# Binder design against a PepSY domain-containing protein

A tryptophan, with its broad aromatic ring, sits in a loop beside a methionine-bearing helical turn and a charged strand in this PepSY domain-containing protein from Paracoccaceae. Replacements in a 64-residue helical minibinder were tested against this target, each variant being compared with the working design, the best so far. All structures and binding outcomes here were predicted by computer, not measured.

Target sequence: MRRILTTFALALVLTAGAARADNDCRVPAADWQPREAVLALAKDRGWTVTRIETDDGCYEVRGRDSEGRKLKARLDPAALAIIKLKLGEGECSVPMADWQPREAVQTLAKHNGWAVQRIKIDDGCYKILGRDGAGRKIEIALDPATLAVVETGYEFEEGDPGRFLAPGPAGTDGDSVGGLPAPDGGSAPE

Starting binder: NKEEIEEIIETLEQILATIKAMIYALENGDNYGEESEKMIQFLLEQYKAYHAILVKYQKLLAQQ

The predicted pose of the binder on its target:
């Protein structure tokens, strides 16, 4: 008498728990929120939307924030969590002869409490790649002569509550990263 | 003479363009790292030095 008790229950599934790898929006189309949910979210944040696109499995929203700054946001299409946000225009045309030295950029980052991973030159600007005082990934474009912030970029990691609280009309006093002081070295008084 | 000053200015302009191109090539190179950062800082300093010389010759040309 053979029981085919084969406990097939074979565990085969061993660990089907696929880890969600990262923020590259691998959401099945059936789980996407409709485009109108994206527009409602933008309206709640005071954004004026000029375009909604799909890119790499994510929503990409282009428009302006409530202060008129150019805005580009990458959203998870199911949760509508913000994955990446850029505010401003990171393109500079100041001649290199007028640039501040890279040391001045590091001094500025220290004054703002940013942890610098890299200072690069891109699109004619200095760009700081690093983390802010809250540990959030940032990409800050600076006019290389004045060190004024011309673009602020955030990248939100999974589990960051900022994915739902992205900078709004006045989340803090002033701009997202605040005004930048003049470099040490005797800027003219007010 | 005026023609010699103009040739020096043209040469200085080519040097500055080359330095700028080297900076952007290092920024976008596959081997970016600490040595690249030091070289970029050196090239920025060289750019400023050659630019100051260019300005001197441009002023000299304007006095011809």
């Amino acid at each position: 008498m053979r029981r085919i008790l084969t406990t097939f229950a074979l565990a085969l599934v061993l660990t089907a728990g696929a880890a969600r790898a990262d923020n590259d929006c691998r959401v099945p189309a059936a789980d996407w929120q409709p485009r109108e949910a994206v527009l409602a979210l933008a309206k709640d944040r005071g954004w004026t939307v000029t375009r909604i696109e799909t890119d790499d499995g994510c929503y990409e929203v282009r428009g302006r924030d409530s202060e008129g700054r150019k805005l580009k946001a990458r959203l998870d299409p199911a949760a509508l969590a913000i994955i990446k946000l850029k505010l401003g225009e990171g393109e500079c045309s100041v001649p290199m002869a007028d640039w501040q030295p890279r040391e001045a950029v590091q001094t500025l980052a220290k004054h703002n409490g940013w942890a610098v991973q890299r200072i690069k030159i891109d699109d004619g600007c200095y760009k700081i790649l690093g983390r802010d005082g809250a540990g959030r990934k940032i990409e800050i474009a600076l006019d290389p002569a004045t060190l004024a912030v011309v673009e602020t970029g955030y990248e939100f990691e999974e589990g960051d509550p900022g994915r739902f609280l992205a900078p709004g009309p006045a989340g803090t006093d002033g701009d997202s990263v605040g005004g930048l002081p003049a470099p040490d070295g005797g800027s003219a008084p007010e | 003479n005026k023609e010699e000053i103009e040739e020096i200015i043209e040469t200085l302009e080519q040097i500055l363009a080359t330095i700028k191109a080297m900076i952007y090539a290092l920024e976008n190179g596959d081997n970016y790292g600490e040595e690249s950062e030091k070289m970029i800082q050196f090239l920025l300093e060289q750019y400023k030095a050659y630019h100051a010389i260019l300005v001197k010759y441009q002023k000299l040309l304007a006095q011809q």

The starting binder could not be placed reliably on the target, so its contacts were unknown.

## Glu27Asp + Tyr47Arg

This variant shortened an acid in the binder's first helix and exchanged a ring in the second for a positive charge. Neither old residue had a known partner. It was predicted to bind worse, and its placement remained too uncertain to say why.

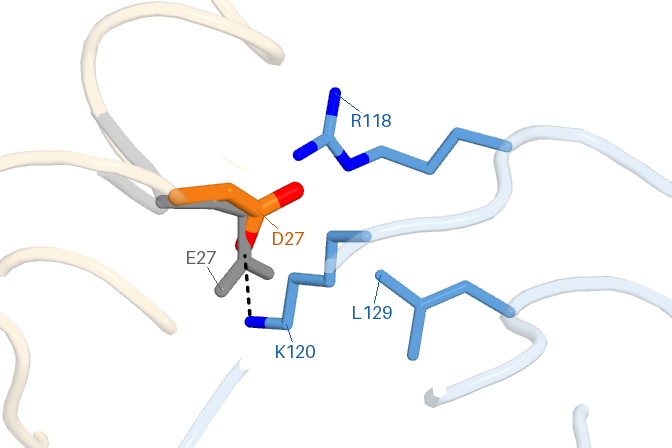
Glu27Asp near target Arg118, Lys120 and Leu129, with the old binder overlaid on the new pose, the old side chain gray, the new one orange and target residues blue. Each close-up shows one of several predicted models, with close polar atoms joined by dashes; the text follows the consensus of the predictions, so the two can differ.

## Tyr32Trp + Lys48Tyr

Binder Tyr32, in the connecting loop, and Lys48, in the second helix, both without established contacts, received bulkier aromatic side chains. The variant scored below the starting design. No dependable interface emerged to explain this.

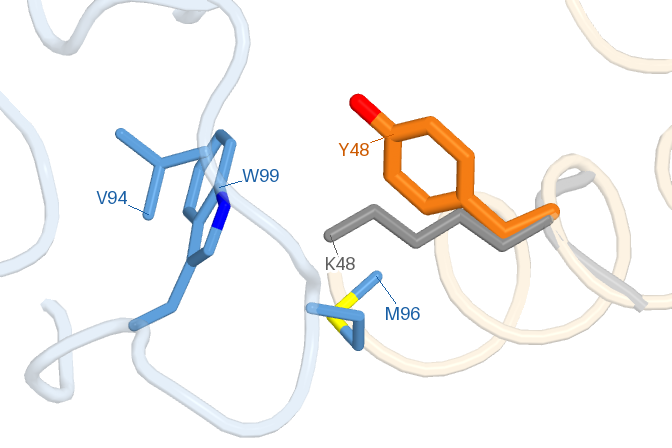
Lys48Tyr near target Val94, Met96 and Trp99, with the old binder overlaid on the new pose.

## Ile40Leu + Leu44Ile

Two second-helix residues with no known partners traded identities, changing their branching but not their size. The swap was predicted to diminish binding, and the binder's position stayed unresolved.

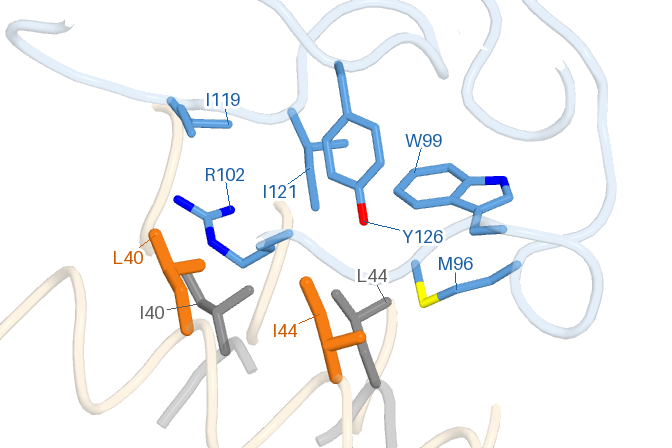
Leu44Ile and Ile40Leu near target Met96, Trp99, Arg102 and Ile121.

## Ile40Val + Tyr47Val

Binder Ile40 and Tyr47, whose contacts were likewise undefined, both shrank to valine. This was predicted to destabilize the complex. There was again no trustworthy pose, though valine's smaller surface and modest helix preference may have contributed.

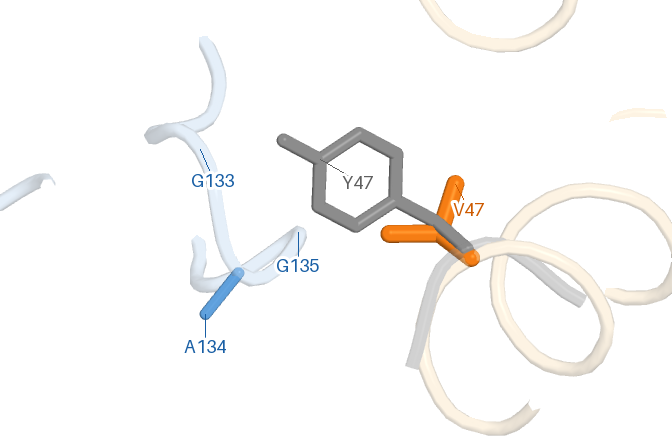
Tyr47Val near target Gly133, Ala134 and Gly135, with the old binder overlaid on the new pose.

## Glu27Tyr + Tyr47His + Lys48Asp

These replacements added a ring to the first helix, and reduced a ring and reversed a charge in the second. None of the old residues had an assigned partner. The variant scored below the starting design, with no reliable contacts to show the cause.

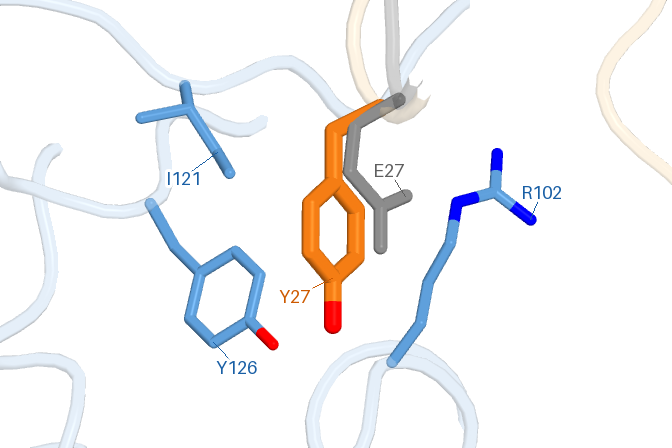
Glu27Tyr near target Arg102, Ile121 and Tyr126, with the old binder overlaid on the new pose.

## Lys20Glu

Binder Lys20, in the first helix and without a known contact, had its charge reversed. The variant was predicted to bind better and became the working design. A defined pose appeared, with Glu20 resting against target Met96. Methionine is uncharged, so this contact did not explain why the reversal helped.

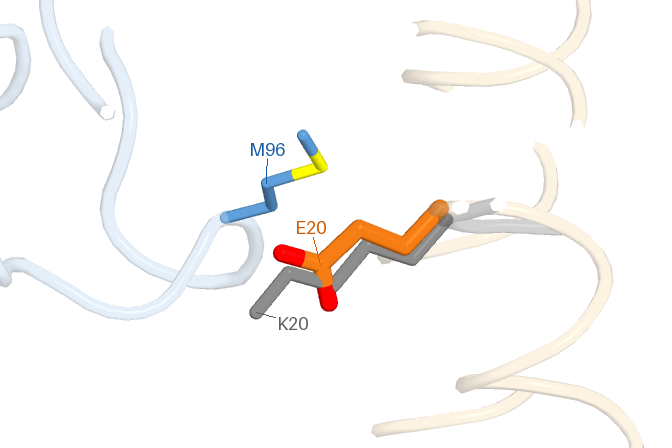
Lys20Glu beside target Met96.

## Gln14Glu + Glu27Ala

Both replacements lay in the first helix. Binder Gln14 had no lasting target contact. Glu27 formed a salt bridge and a backbone hydrogen bond with target Arg118, lay against Lys120 and Ile121, and hydrogen-bonded to the Ile121 backbone.

The pair was predicted to boost binding greatly and was carried forward. Glu14 still had no steady partner, while Ala27 kept the backbone bond to Arg118 and the packing against Ile121. Binder Asn28 took over the Lys120 contact and the Ile121 backbone bond, and Gly29 gained a backbone bond to Arg118. Binder Tyr24 lost its bond to target Gly124, and Leu44 left Trp99 and Ile121.

A small side chain probably let the helix end settle against the target strand, outweighing the lost salt bridge, although a contribution from Glu14 could not be excluded.

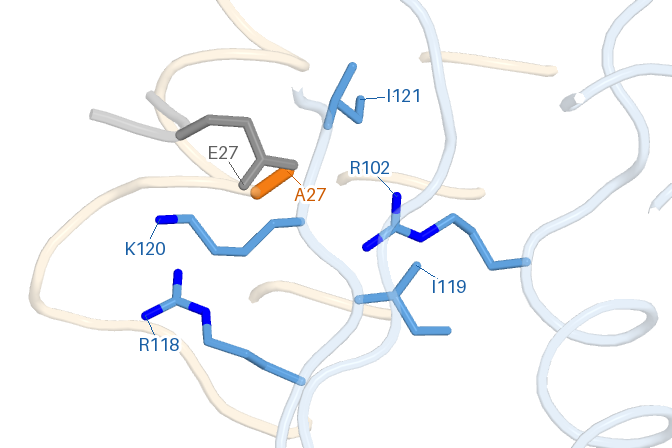
Glu27Ala beside target Arg102, Arg118, Lys120 and Ile121.

## Glu4Ile + Glu20Lys + Gln41Ser

In the first helix, binder Glu4 had no steady partner and Glu20 touched target Met96. In the second, Gln41 lay against target Pro101 and hydrogen-bonded to the Arg102 backbone.

The variant scored above the working design and replaced it. Ile4 made no lasting contact, the restored Lys20 still touched Met96, and Ser41 hydrogen-bonded to target Glu103. A short hydroxyl donor may have suited that acid, but the credit could not be divided. Position 20 evidently accommodated either charge.

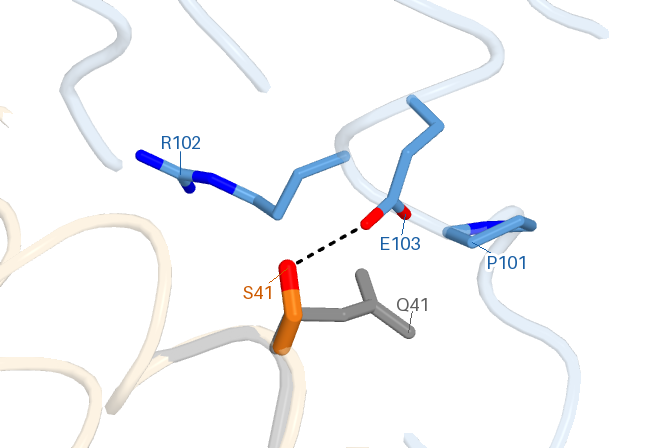
Gln41Ser beside target Pro101, Arg102 and Glu103.

## Tyr47Gln

Binder Tyr47 lay across target Met96 and Ala97. Replacing it with glutamine was predicted to destabilize the complex severely, and the pose became unreliable. A flexible polar amide was probably a poor substitute for a broad ring over this nonpolar patch.

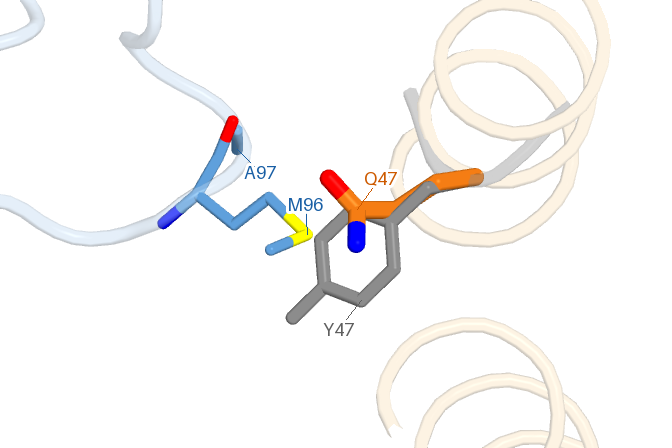
Tyr47Gln near target Met96 and Ala97, with the variant overlaid on the earlier pose.

## Glu37Leu

Binder Glu37, in the second helix, formed a salt bridge with target Arg102. The leucine variant was predicted to bind much worse and had no dependable placement. Leucine cannot pair with arginine's charge, so the bridge had likely helped hold the helix in position.

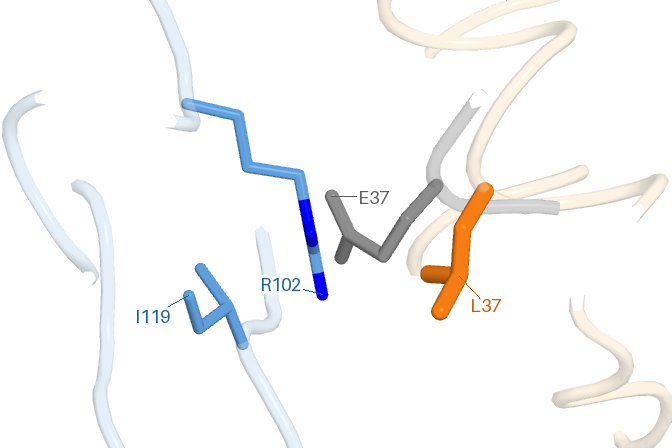
Glu37Leu near target Arg102 and Ile119.

## Ala27Trp + Leu44Tyr + Lys48Leu

Binder Ala27 met target Arg118 and Ile121, Leu44 touched Met96, and Lys48 lay against Ala97 while hydrogen-bonding to the Trp99 backbone. The three replacements together scored far below the working design, leaving the pose uncertain. Crowding by the new rings and loss of lysine's hydrogen bond were both plausible causes.

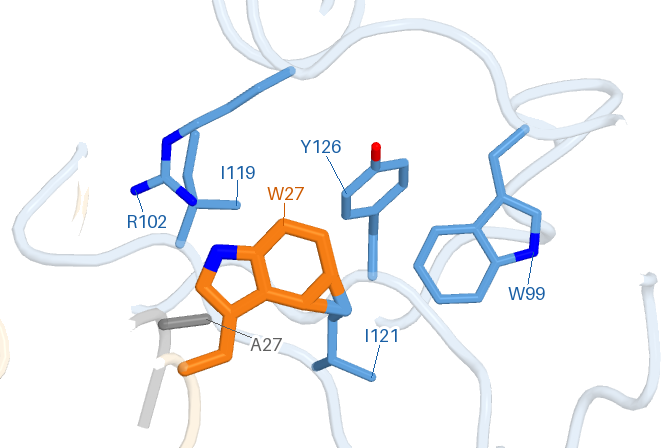
Ala27Trp near target Trp99, Arg102, Ile121 and Tyr126.

## Asn28Phe

At the end of the first helix, binder Asn28 rested on target Lys120 and hydrogen-bonded to the Ile121 backbone. Phenylalanine was predicted to diminish binding sharply, and no reliable pose remained. Its bulky ring cannot reproduce an amide's hydrogen bonding, which this strand edge probably required.

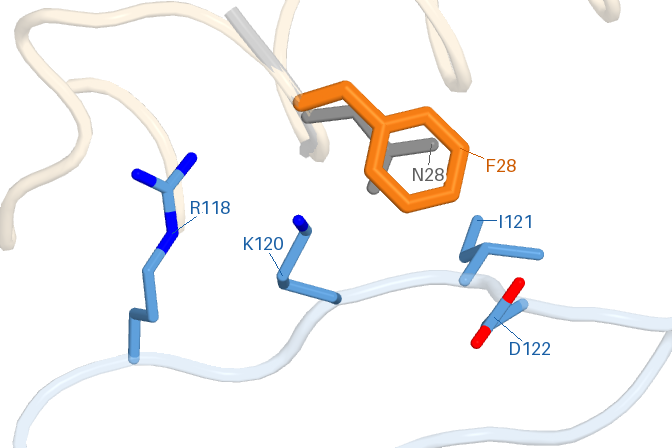
Asn28Phe near target Arg118, Lys120, Ile121 and Asp122, with the variant overlaid on the earlier pose.

## Lys20Phe + Tyr24Trp + Ala27Glu

Along the first helix, binder Lys20 touched target Met96, Tyr24 spanned Met96 and Ile121, and Ala27 met Arg118 and Ile121. This variant was predicted to bind much worse.

Phe20 reached both Met96 and Ile121, but Trp24 had no steady contact and binder Ile23 left Met96. Glu27 gained a salt bridge with target Arg102 and took the Ile121 backbone bond, which Asn28 lost as it switched to hydrogen-bonding with Lys120. The larger side chains seemed to disturb the close fit, and a new salt bridge did not compensate.

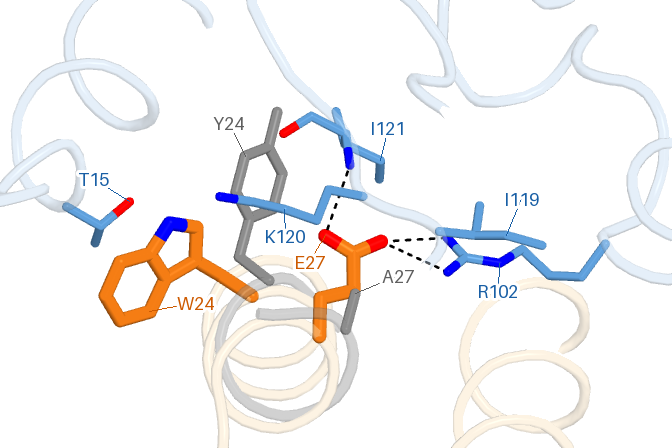
Ala27Glu and Tyr24Trp near target Arg102, Lys120 and Ile121, with the old binder overlaid on the new pose.

## Ala27Leu

Binder Ala27, with its backbone bond to target Arg118 and its methyl against Ile121, became leucine. The variant scored far below the working design and could not be placed reliably. Because this replacement stood alone and added no charge, it suggested that bulk itself was unwelcome here.

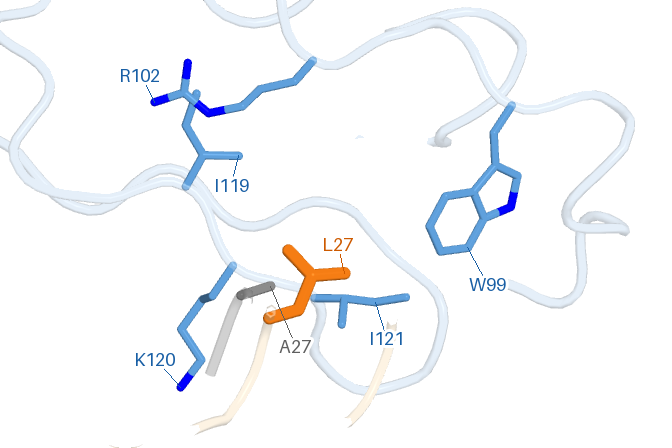
Ala27Leu near target Trp99, Arg102, Ile119 and Ile121.

## Ala27Val + Tyr32Glu + Tyr47His

Binder Ala27 met target Arg118 and Ile121, Tyr32 lay on Arg118 and hydrogen-bonded to the Ile119 backbone, and Tyr47 covered Met96 and Ala97. Replacing all three was predicted to destabilize the complex greatly.

Val27 touched Arg102, Lys120 and Ile121 but lost the Arg118 backbone bond. Glu32 only grazed Arg102 and Gln117, and His47 kept just Met96. Binder Gly29, Ser41 and Lys48 lost their hydrogen bonds, while Asn28, Asn31 and Glu37 found new ones. The binder had apparently shifted, though no single replacement could be blamed.

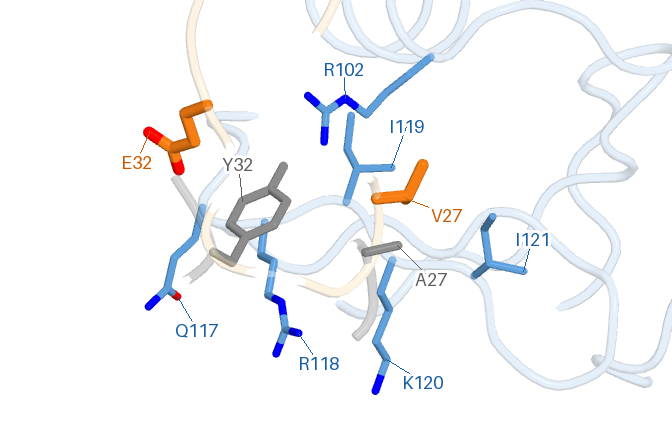
Ala27Val and Tyr32Glu near target Arg102, Gln117, Arg118 and Ile121.

## Leu26Ile + Tyr32Lys + Glu37Asp

Binder Leu26, in the first helix, just brushed target Arg118, Tyr32 engaged Arg118 and Ile119, and Glu37 paired with Arg102. The combination was predicted to bind far worse, with no dependable pose. Lysine may have been repelled by the arginines, and aspartate may have been too short to preserve the salt bridge.

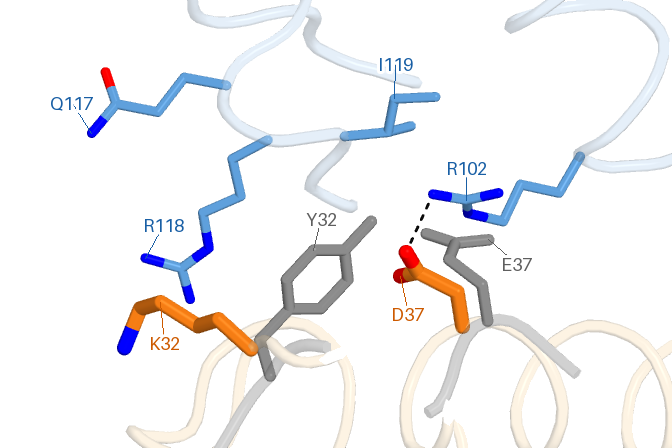
Tyr32Lys and Glu37Asp near target Arg102, Gln117, Arg118 and Ile119.

## Ile40Gln + Tyr47Leu

Binder Ile40 rested against target Arg102, and Tyr47 against Met96 and Ala97. The variant scored below the working design. Both new residues kept those partners, and binder Tyr32 and Glu37 even gained contacts with Arg102. The contacts did not explain the decline, although leucine may have covered the patch less fully than a ring.

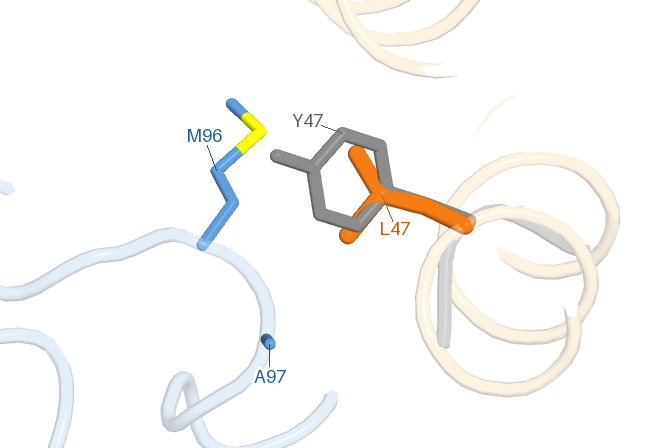
Tyr47Leu beside target Met96 and Ala97.

## What the target wants from a binder

The best design carried Glu4Ile + Gln14Glu + Glu27Ala + Gln41Ser. It was predicted to bind far better than the start, with a confidently modelled interface.

Final binder: NKEIIEEIIETLEEILATIKAMIYALANGDNYGEESEKMISFLLEQYKAYHAILVKYQKLLAQQ

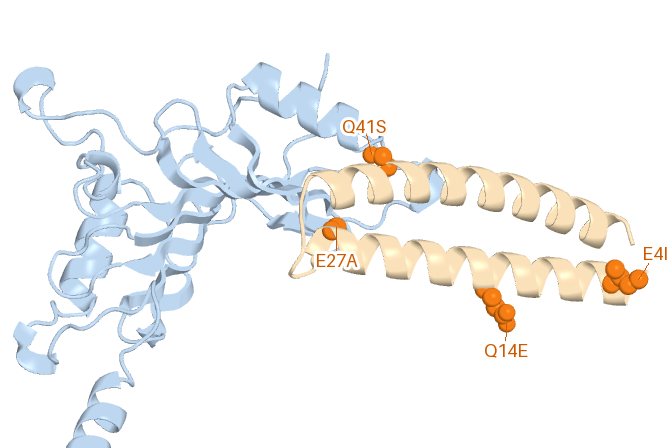
The final complex, with the target pale blue, the binder pale orange and side chains differing from the start as orange spheres.

Along the target strand from Arg118 to Ile121, the predictions favored close approach and backbone hydrogen bonds. These came from a small alanine at binder position 27, an amide at 28, Gly29, and a tyrosine at 32.

Around target Met96 and Ala97, they favored nonpolar cover, notably from binder Tyr47, supported by Ile23, Tyr24, Leu44 and His51. Position 20 accepted either charge, and Lys48 added a bond to the Trp99 backbone. At target Arg102, they favored a glutamate at binder position 37, with Ile40 alongside and Ser41 reaching Glu103, though those last two were never tested alone.

The clearest things to avoid, by these predictions, were bulk at position 27, a hydrophobic ring at 28, loss of the acid at 37, and a flexible polar side chain in place of the ring at 47.